# Fitting a nanobody to a bacterial amidase

The surface this nanobody covers on its target, an N-acetylmuramoyl-L-alanine amidase from Bacillota, is largely loops and helices. It combines aromatic rings, exposed backbone, a small hydrophobic ridge and several charged side chains. All structures and binding outcomes here are computed, not measured in an assay.

Target sequence: MADRIQDFIPAGRNNRPGTAIQGPNYVTVHDTANSSKGANALSHAKYLKGSAAAALPVSWHFTVDDTRVVQHLPVSEHGWHAGDGNGPGNRGSIGIEICENADGIRSKAEANAAALIAGLLRQLGLPITAVVQHNRWSGKNCPHTFRSRPDGWESFLQQIKALLGDPVEPEPKPEPEPEKPEEEGEPMTEAERQQFDALVKRVTELEAKHSMAVPAWAKTAVVAAVAAGVIDTPEGGSLDFYRLLTVLYRKGLL

Starting nanobody: EVQLVESGGGLVQPGGSLRLSCAASGFTFSSYDMGWFRQAPGQEREFVAAIRSDGGGTDYSDSAEGRFTISRDNAKNTVYLQMNSLKPEDTGVYFCARIVLHGHMNEEPVWGQGTQVTVSS

Structure prediction before any mutation:
């Protein structure tokens, strides 16, 4: 288990907006894109707290390296990590940066990130489908490490799924504290309310995938498709529609 | 040798519009993120808008969202800020900046000299 450190960006800076996160509905995965020796999770915390970052729209919730998980923002606040302005990436997702420092072991950093994400999904009541790439929001080739490996992203999702494995967690021997003493016999519980809220979120997510604004990452493909006369209604397509148009564009078929 | 030269500021009535330009030179423009920031007298410089180098998106402050649009033209090495529905609280000196939002985190922002925007009736 990697060491967990909270090292928050000071309040009142441009890179810590203080605005409540919406949901969150997603966990967004990034690579730090910094292979320098020493560019580990603590180094990124120093950067985010430093004067250069303070003025910039740059912040995320966690940086993960081969030995540590450092938290930079409360999970109750949004960050500036997705490049989508007030979109669901910035406003509605937890941002995770996975280190690529030369003196670290990337496969350990990925394992630590998978463990972190599995914990977040359980804590927040989110499905594995909530784990998305930065690419989802802005079209940037990020996280490039997973995107460049054959089945790299799918393999990462499998690591997370394995950690979620048992849907009824076999309770390890109870912590020294007594099990929750039940003080109430009322029929409605917080868990039931949370399940309803999760279902509402899931339906909303599915609806958004079936009809959405043209994503930034598909804009070039959509323009080409309209110019070629193969589509006439660029707005309101599904996520899969835009992904497919982008594939066709990349193959030179538009 | 990096130079950022802002233009397009001026006096405008509330509800009006201005378009700011920033001509960049001395670096590979298409490789850097760019931003607009503003500063009122006696206050710290605050973020207004940013645009990524790879066409990967834009970010806006809460005060700019819905009213301002950042754009860039890599062929002209120029970044723009279209400001609509201007309010007196938008008054200040607007700075263009070369920034790095991801990756090489040790690079400090490089600031232009600024252009004055005054919103007054």
């Amino acid at each position: 288990m990697a060491d967990r450190i909270q090292d928050f960006i000071p309040a009142g800076r441009n890179n810590r907006p203080g605005t409540a996160i919406q949901g969150p509905n997603y966990v967004t995965v990034h690579d730090t894109a910094n292979s320098s020796k020493g560019a580990n999770a603590l180094s990124h915390a120093k950067y985010l707290k430093g004067s250069a970052a303070a003025a910039l729209p740059v912040s995320w919730h966690f940086t993960v390296d081969d030995t540590r998980v450092v938290q930079h923002l409360p999970v109750s606040e949004h960050g500036w990590h997705a490049g989508d302005g007030n979109g669901p990436g910035n406003r509605g997702s937890i941002g995770i940066e996975i280190c690529e420092n030369a003196d670290g072991i990337r496969s350990k950093a990925e394992a630590n990130a998978a463990a972190l994400i599995a914990g977040l999904l359980r804590q927040l009541g989110l499905p594995i489908t909530a784990v998305v790439q930065h690419n989802r929001w802005s079209g940037k080739n990020c996280p490039h490490t997973f995107r460049s490996r054959p089945d790299g992203w799918e393999s990462f999702l499998q690591q997370i799924k394995a950690l979620l494995g048992d849907p009824v967690e076999p309770e390890p021997k109870p912590e020294p504290e007594p099990e929750k003493p039940e003080e109430e016999g009322e029929p409605m519980t917080e868990a039931e309310r949370q399940q309803f809220d999760a279902l509402v979120k899931r339906v909303t997510e599915l609806e958004a995938k079936h009809s959405m604004a043209v994503p930034a990452w598909a804009k070039t493909a959509v323009v080409a498709a309209v110019a070629a006369g193969v589509i006439d209604t660029p707005e309101g397509g599904s996520l899969d529609f835009y992904r497919l148009l982008t594939v066709l564009y990349r193959k030179g078929l538009l | 040798e990096v130079q950022l030269v802002e233009s397009g500021g001026g006096l405008v009535q509330p509800g009006g519009s201005l378009r700011l330009s920033c001509a960049a030179s001395g670096f590979t423009f298409s490789s850097y993120d760019m931003g607009w920031f503003r500063q009122a007298p006696g206050q710290e410089r605050e973020f207004v808008a940013a645009i990524r180098s790879d066409g990967g998106g834009t970010d806006y402050s809460d005060s700019a969202e819905g009213r301002f649009t950042i754009s860039r033209d890599n062929a002209k090495n120029t970044v723009y800020l279209q400001m609509n529905s201007l309010k007196p609280e938008d008054t200040g000196v607007y700075f263009c900046a070369r920034i790095v939002l991801h990756g090489h985190m040790n690079e400090e922002p490089v600031w232009g000299q600024g252009t004055q925007v005054t919103v007054s009736s």

Initially, the binder's CDR2 loop lies along target Gly83 and Gly85, its CDR3 loop reaches target Glu97, His44 and Tyr47, and its framework covers target Leu56 and Pro57. Each round modifies the best design so far.

## Round 1: What do G57H, I99W and M105I do?

Prediction: Together they are expected to hurt binding.

Binder His57 gains a hydrogen bond to the backbone of target Ser138, and binder Trp99 reaches target Pro57. However, binder Ile105 loses methionine's contacts with target His44 and Tyr47, while binder Leu101 trades target Leu56 and Pro57 for Val58. The losses may outweigh the gains, and the starting design stays.

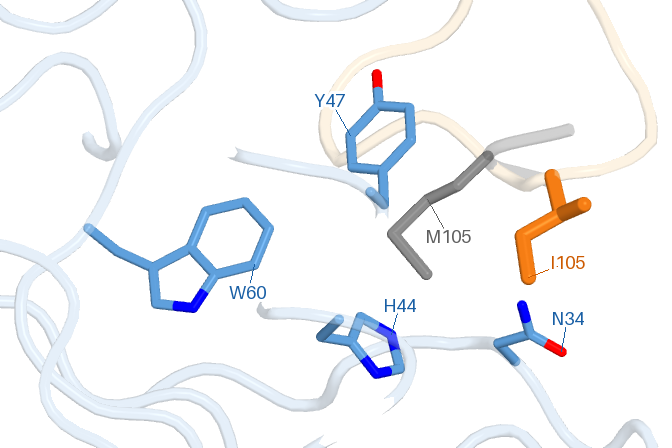
M105I near target His44 and Tyr47, with the old side chain gray, the new one orange and target residues blue. Throughout, dashed lines are the polar contacts of just the one model drawn; the discussion ignores those that don't recur across predictions.

## Round 2: How do H102Q, M105V and E108I fare?

Prediction: The calculation disfavors the trio, which is dropped.

Binder His102 hydrogen-bonds to target Glu97, Lys140 and the Asp31 backbone; glutamine keeps only the Lys140 bond. Binder Val105 still meets target His44 and Tyr47, while binder Ile108 only grazes target Ala52. The thinner polar network is a plausible cause.

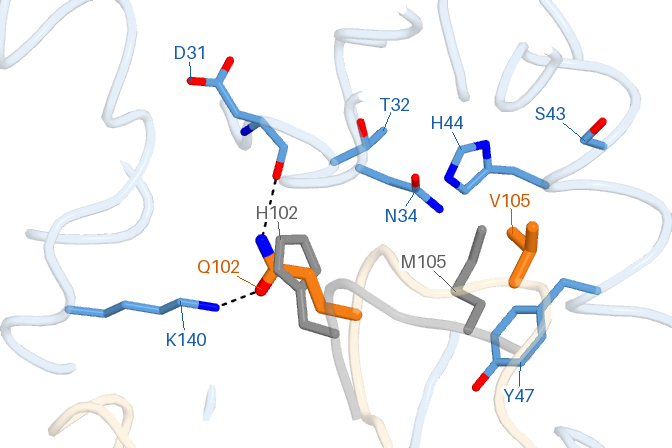
H102Q and M105V with target Asp31, His44, Tyr47 and Lys140.

## Round 3: What happens with N106F?

Prediction: Computed affinity rises, and N106F is carried forward.

Binder Asn106 has no lasting partner, whereas phenylalanine rests against target Ser43, His44 and Tyr47. Its ring probably suits this helical face because it buries surface beside other rings. That appears to repay the lost contact between binder Met105 and target His44.

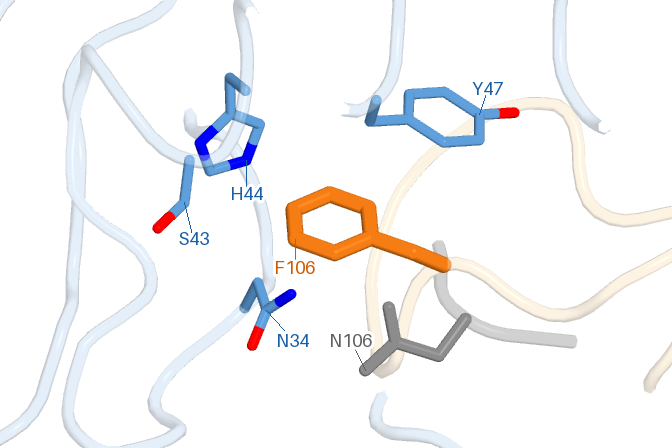
N106F beside target Ser43, His44 and Tyr47.

## Round 4: What does A50L change?

Prediction: Modelled affinity falls sharply, so alanine stays.

Leucine presses against target Pro57, which alanine only brushes. Meanwhile, binder Phe37, Phe47 and Leu101 lose their packing against target Ala55, Asn14 and Pro57, respectively. The extra bulk seems to unseat its neighbors.

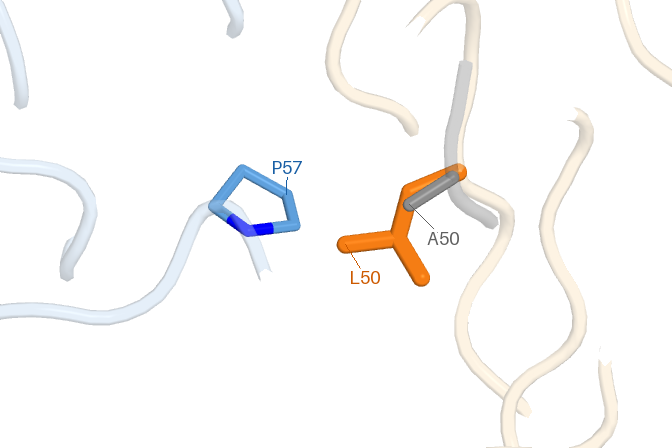
A50L next to target Pro57.

## Round 5: What comes of T58H, H104N and M105I?

Prediction: The set is favored, and all three substitutions are kept.

Binder Ile105 nestles against target His44, Tyr47 and Trp60, where the preceding methionine makes little target contact. Binder His58 pairs its backbone with target Gly83 as well as Gly85, and binder Asn104 remains peripheral. Hydrophobic packing may contribute, but no substitution is isolated. M105I makes no steady contact in round 1, so context seems to matter.

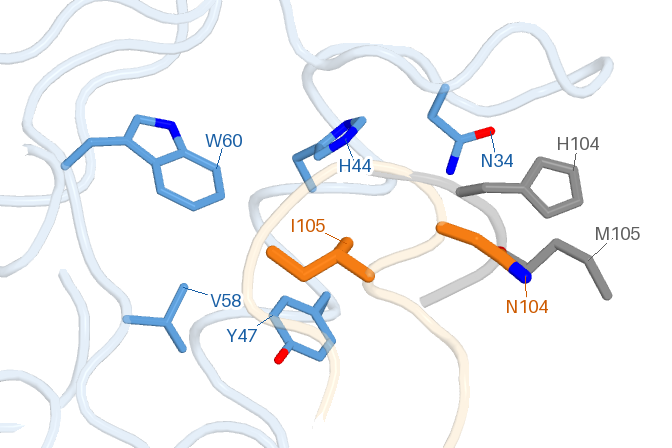
M105I and H104N near target Asn34, Tyr47 and Trp60, with the old binder laid onto the new pose.

## Round 6: How does R52W affect binding?

Prediction: It is expected to help, and it joins the best design so far.

Binder Arg52 touches target Gly83 but puts a positive charge near target Lys140. Tryptophan lies against target His81, Gly83, His134 and Lys140. Relief of repulsion and a broad packing surface could both contribute, even though binder His102 loses its hydrogen bond to that lysine.

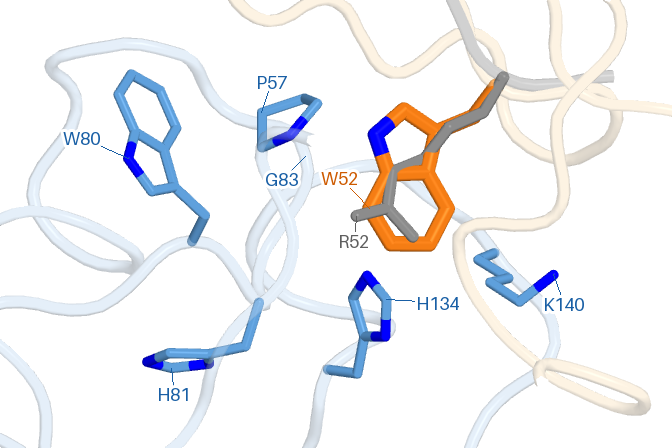
R52W among target His81, Gly83, His134 and Lys140.

## Round 7: What about W52T, N104S and F106N?

Prediction: The combination is strongly disfavored and is discarded.

It removes binder Trp52 from the patch around target His81, and binder Phe106 from target Ala39, Ser43, His44 and Tyr47. Losing both rings is a likely cause, but the variant cannot be placed reliably, so its contacts are unknown.

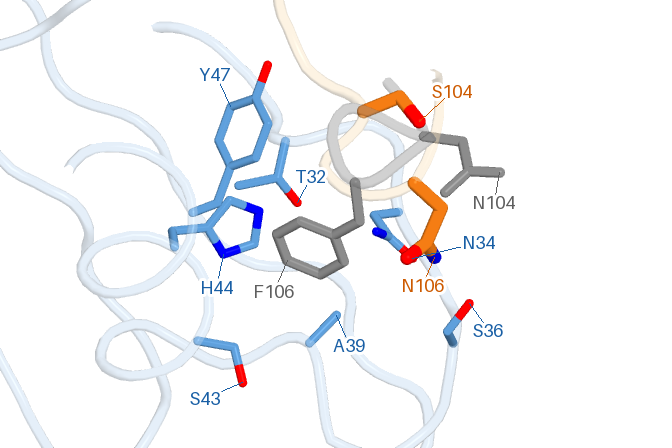
F106N and N104S with target Asn34, Ser43, His44 and Tyr47.

## Round 8: Where do G57H, H58Q and F106T lead?

Prediction: Calculated affinity falls steeply, and none is kept.

The binding geometry is again uncertain. Threonine probably cannot cover target His44 and Tyr47 as binder Phe106 does. The other substitutions might also disturb CDR2's backbone pairing with target Gly83 and Gly85.

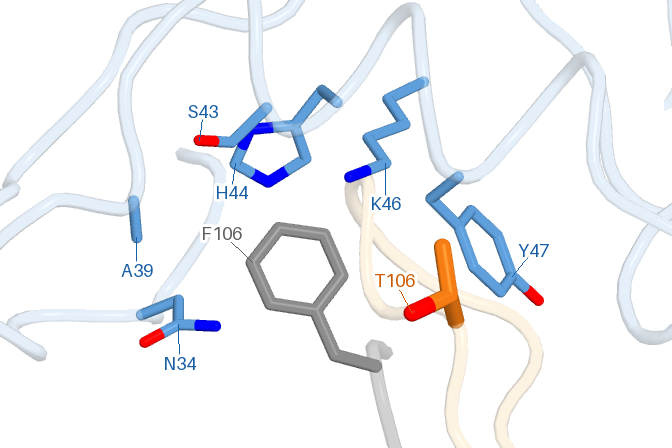
F106T near target Ser43, His44 and Tyr47, with the variant laid onto the earlier design's pose.

## Round 9: What follows from G56Y, N104W and E108F?

Prediction: They are expected to hurt considerably and are set aside.

Binder Tyr56 and Trp104 merely skim the target, although binder Phe108 meets target Ala52. Elsewhere, binder Asp54 loses its salt bridge to target Lys140, and binder His102 lets go of target Asp31 and Thr32. The added rings may shift the loops while burying little themselves.

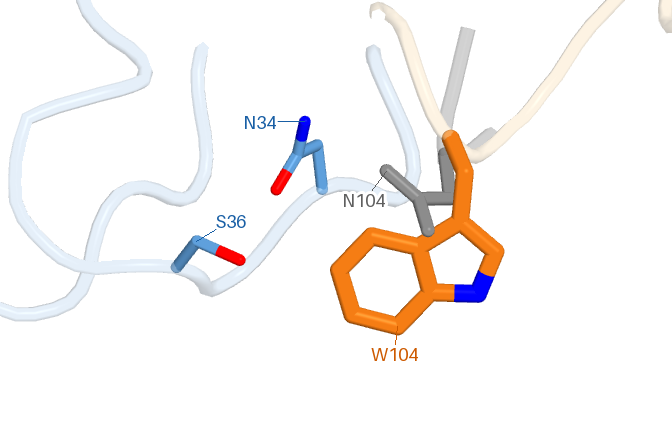
N104W beside target Asn34 and Ser36.

## Round 10: How do G56H, D59Y and G103Q compare?

Prediction: The calculation heavily disfavors them, so the design is unchanged.

Binder Tyr59 contacts target Pro57 and Trp80 but gives up aspartate's hydrogen bonds to target Asn90 and the Gly85 backbone. Binder Gln103 loses glycine's backbone bonds to target Thr32 and Asn34, and binder His56 adds little. Either set of lost bonds could be costly.

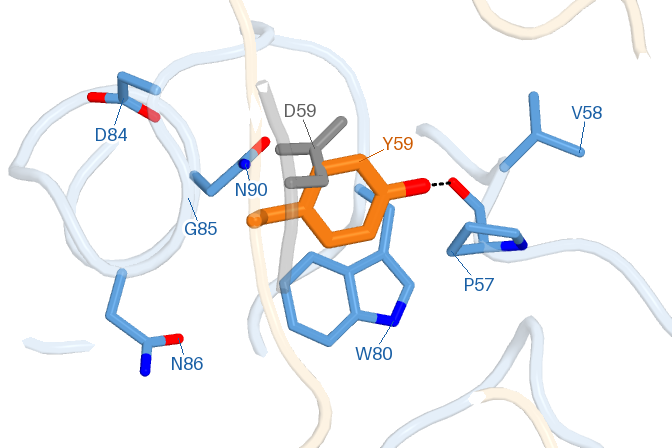
D59Y with target Pro57, Trp80, Gly85 and Asn90.

## Round 11: What is the effect of G55L, G57Q and H102N?

Prediction: Computed affinity falls a long way, and the set is dropped.

Binder Leu55 gains packing with target Gly139 and Lys140, and binder Gln57 hydrogen-bonds to target Ser138. Binder Asn102 bonds to target Lys140 but lacks histidine's links to target Asp31 and Glu97. The new contacts apparently cannot compensate.

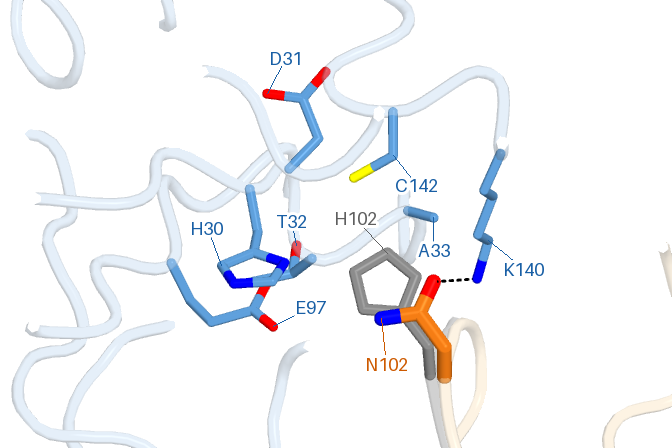
H102N among target Asp31, Thr32, Glu97 and Lys140.

## Round 12: What do H58Y, H102R and I105M bring?

Prediction: This group is disfavored and is not retained.

Binder Tyr58 preserves the backbone pairing, and binder Met105 still meets target Tyr47 and Trp60. Binder Arg102 forms a salt bridge with target Glu97 and bonds to the target's His81 backbone, but leaves target Asp31 and Thr32. This suggests that histidine's fit matters more than charge pairing, though the other substitutions may share the blame.

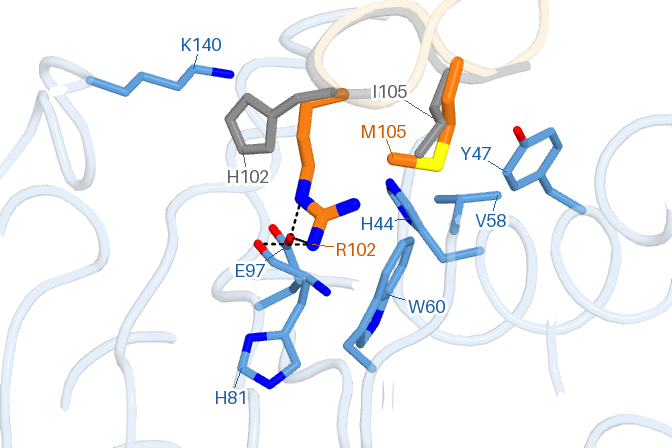
H102R and I105M near target Trp60, His81 and Glu97, with the old binder laid onto the new pose.

## Round 13: How do G57Y, G103V and N104T turn out?

Prediction: They are expected to hurt badly, and none goes forward.

No dependable arrangement emerges, so contacts cannot explain the result. One possibility is that branched valine distorts the backbone through which binder Gly103 bonds to target Thr32 and Asn34.

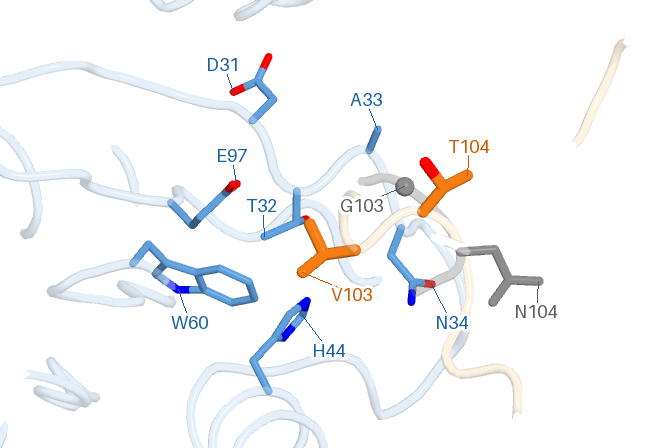
G103V and N104T beside target Thr32, Ala33 and Asn34.

## Round 14: What does W52Q do?

Prediction: Modelled affinity falls, so tryptophan stays.

Glutamine only grazes the patch the ring covers. Binder Asp54 also loses its salt bridge, and binder His102 loses target Thr32 and Glu97. Since glutamine is neutral too, tryptophan likely offers more than the removal of arginine's charge.

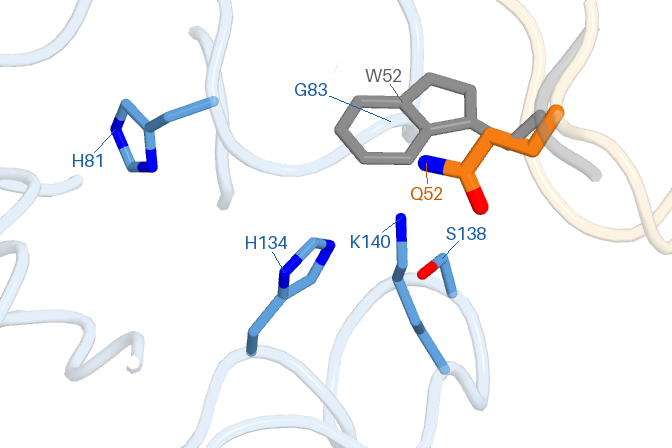
W52Q with target His81, Gly83, His134 and Lys140.

## Round 15: How does D59Q fare?

Prediction: The calculation strongly disfavors it, and aspartate remains.

Binder Gln59 keeps a hydrogen bond to target Asn90 but loses the one to the target's Gly85 backbone. Binder Trp52 slips from target His81 and His134, and binder Asp54 from target Lys140. A short, charged side chain here may hold CDR2 in register.

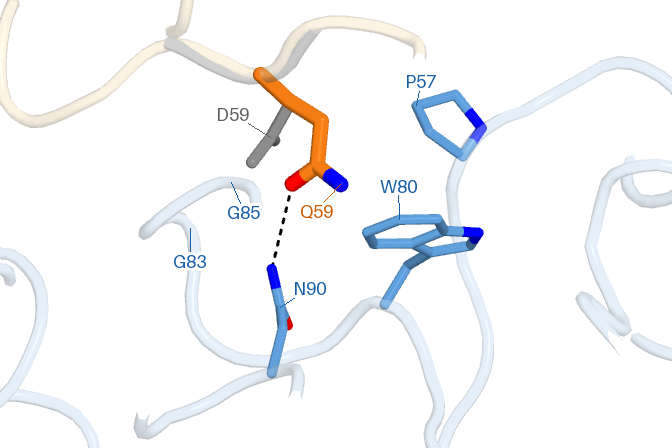
D59Q near target Trp80, Gly85 and Asn90, with the old binder laid onto the new pose.

## The best design overall

The design from round 6 carries R52W, T58H, H104N, M105I and N106F. Its predicted binding is far better than that of the starting nanobody, and its interface is modelled with confidence.

Final nanobody: EVQLVESGGGLVQPGGSLRLSCAASGFTFSSYDMGWFRQAPGQEREFVAAIWSDGGGHDYSDSAEGRFTISRDNAKNTVYLQMNSLKPEDTGVYFCARIVLHGNIFEEPVWGQGTQVTVSS

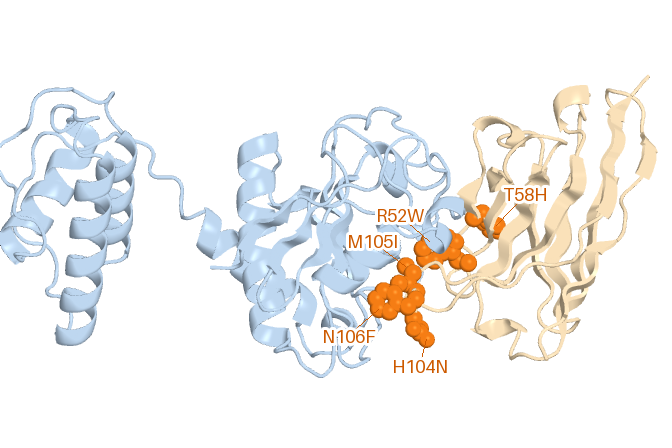
The final complex, with the target pale blue, the binder pale orange and side chains that differ from the start as orange spheres.

## What this target wants

The predictions favor aromatic side chains at two binder positions, each supported by a single substitution: Trp52 against target His81, His134 and Lys140, and Phe106 against target Ser43, His44 and Tyr47. Hydrophobic binder Ile105 fits beside target Tyr47 and Trp60, though its own contribution is unresolved. Binder Phe37, Phe47, Ile99 and Leu101 cover the target's Leu56 and Pro57 ridge.

They also favor precise polar contacts: binder Asp59 with target Gly85 and Asn90 and, judging from grouped substitutions, binder His102 with target Asp31 and Glu97, and binder Gly103 with target Thr32 and Asn34. Binder position 58 bonds through its backbone, while binder Asp54 and Asp62 pair with target Lys140 and Arg91.

The calculations argue against leucine's bulk at binder position 50, a positive charge at 52, and trading established hydrogen bonds for extra contact. Every set that replaces a binder glycine at 55 to 57 is also disfavored, so keeping those positions small is the cautious choice.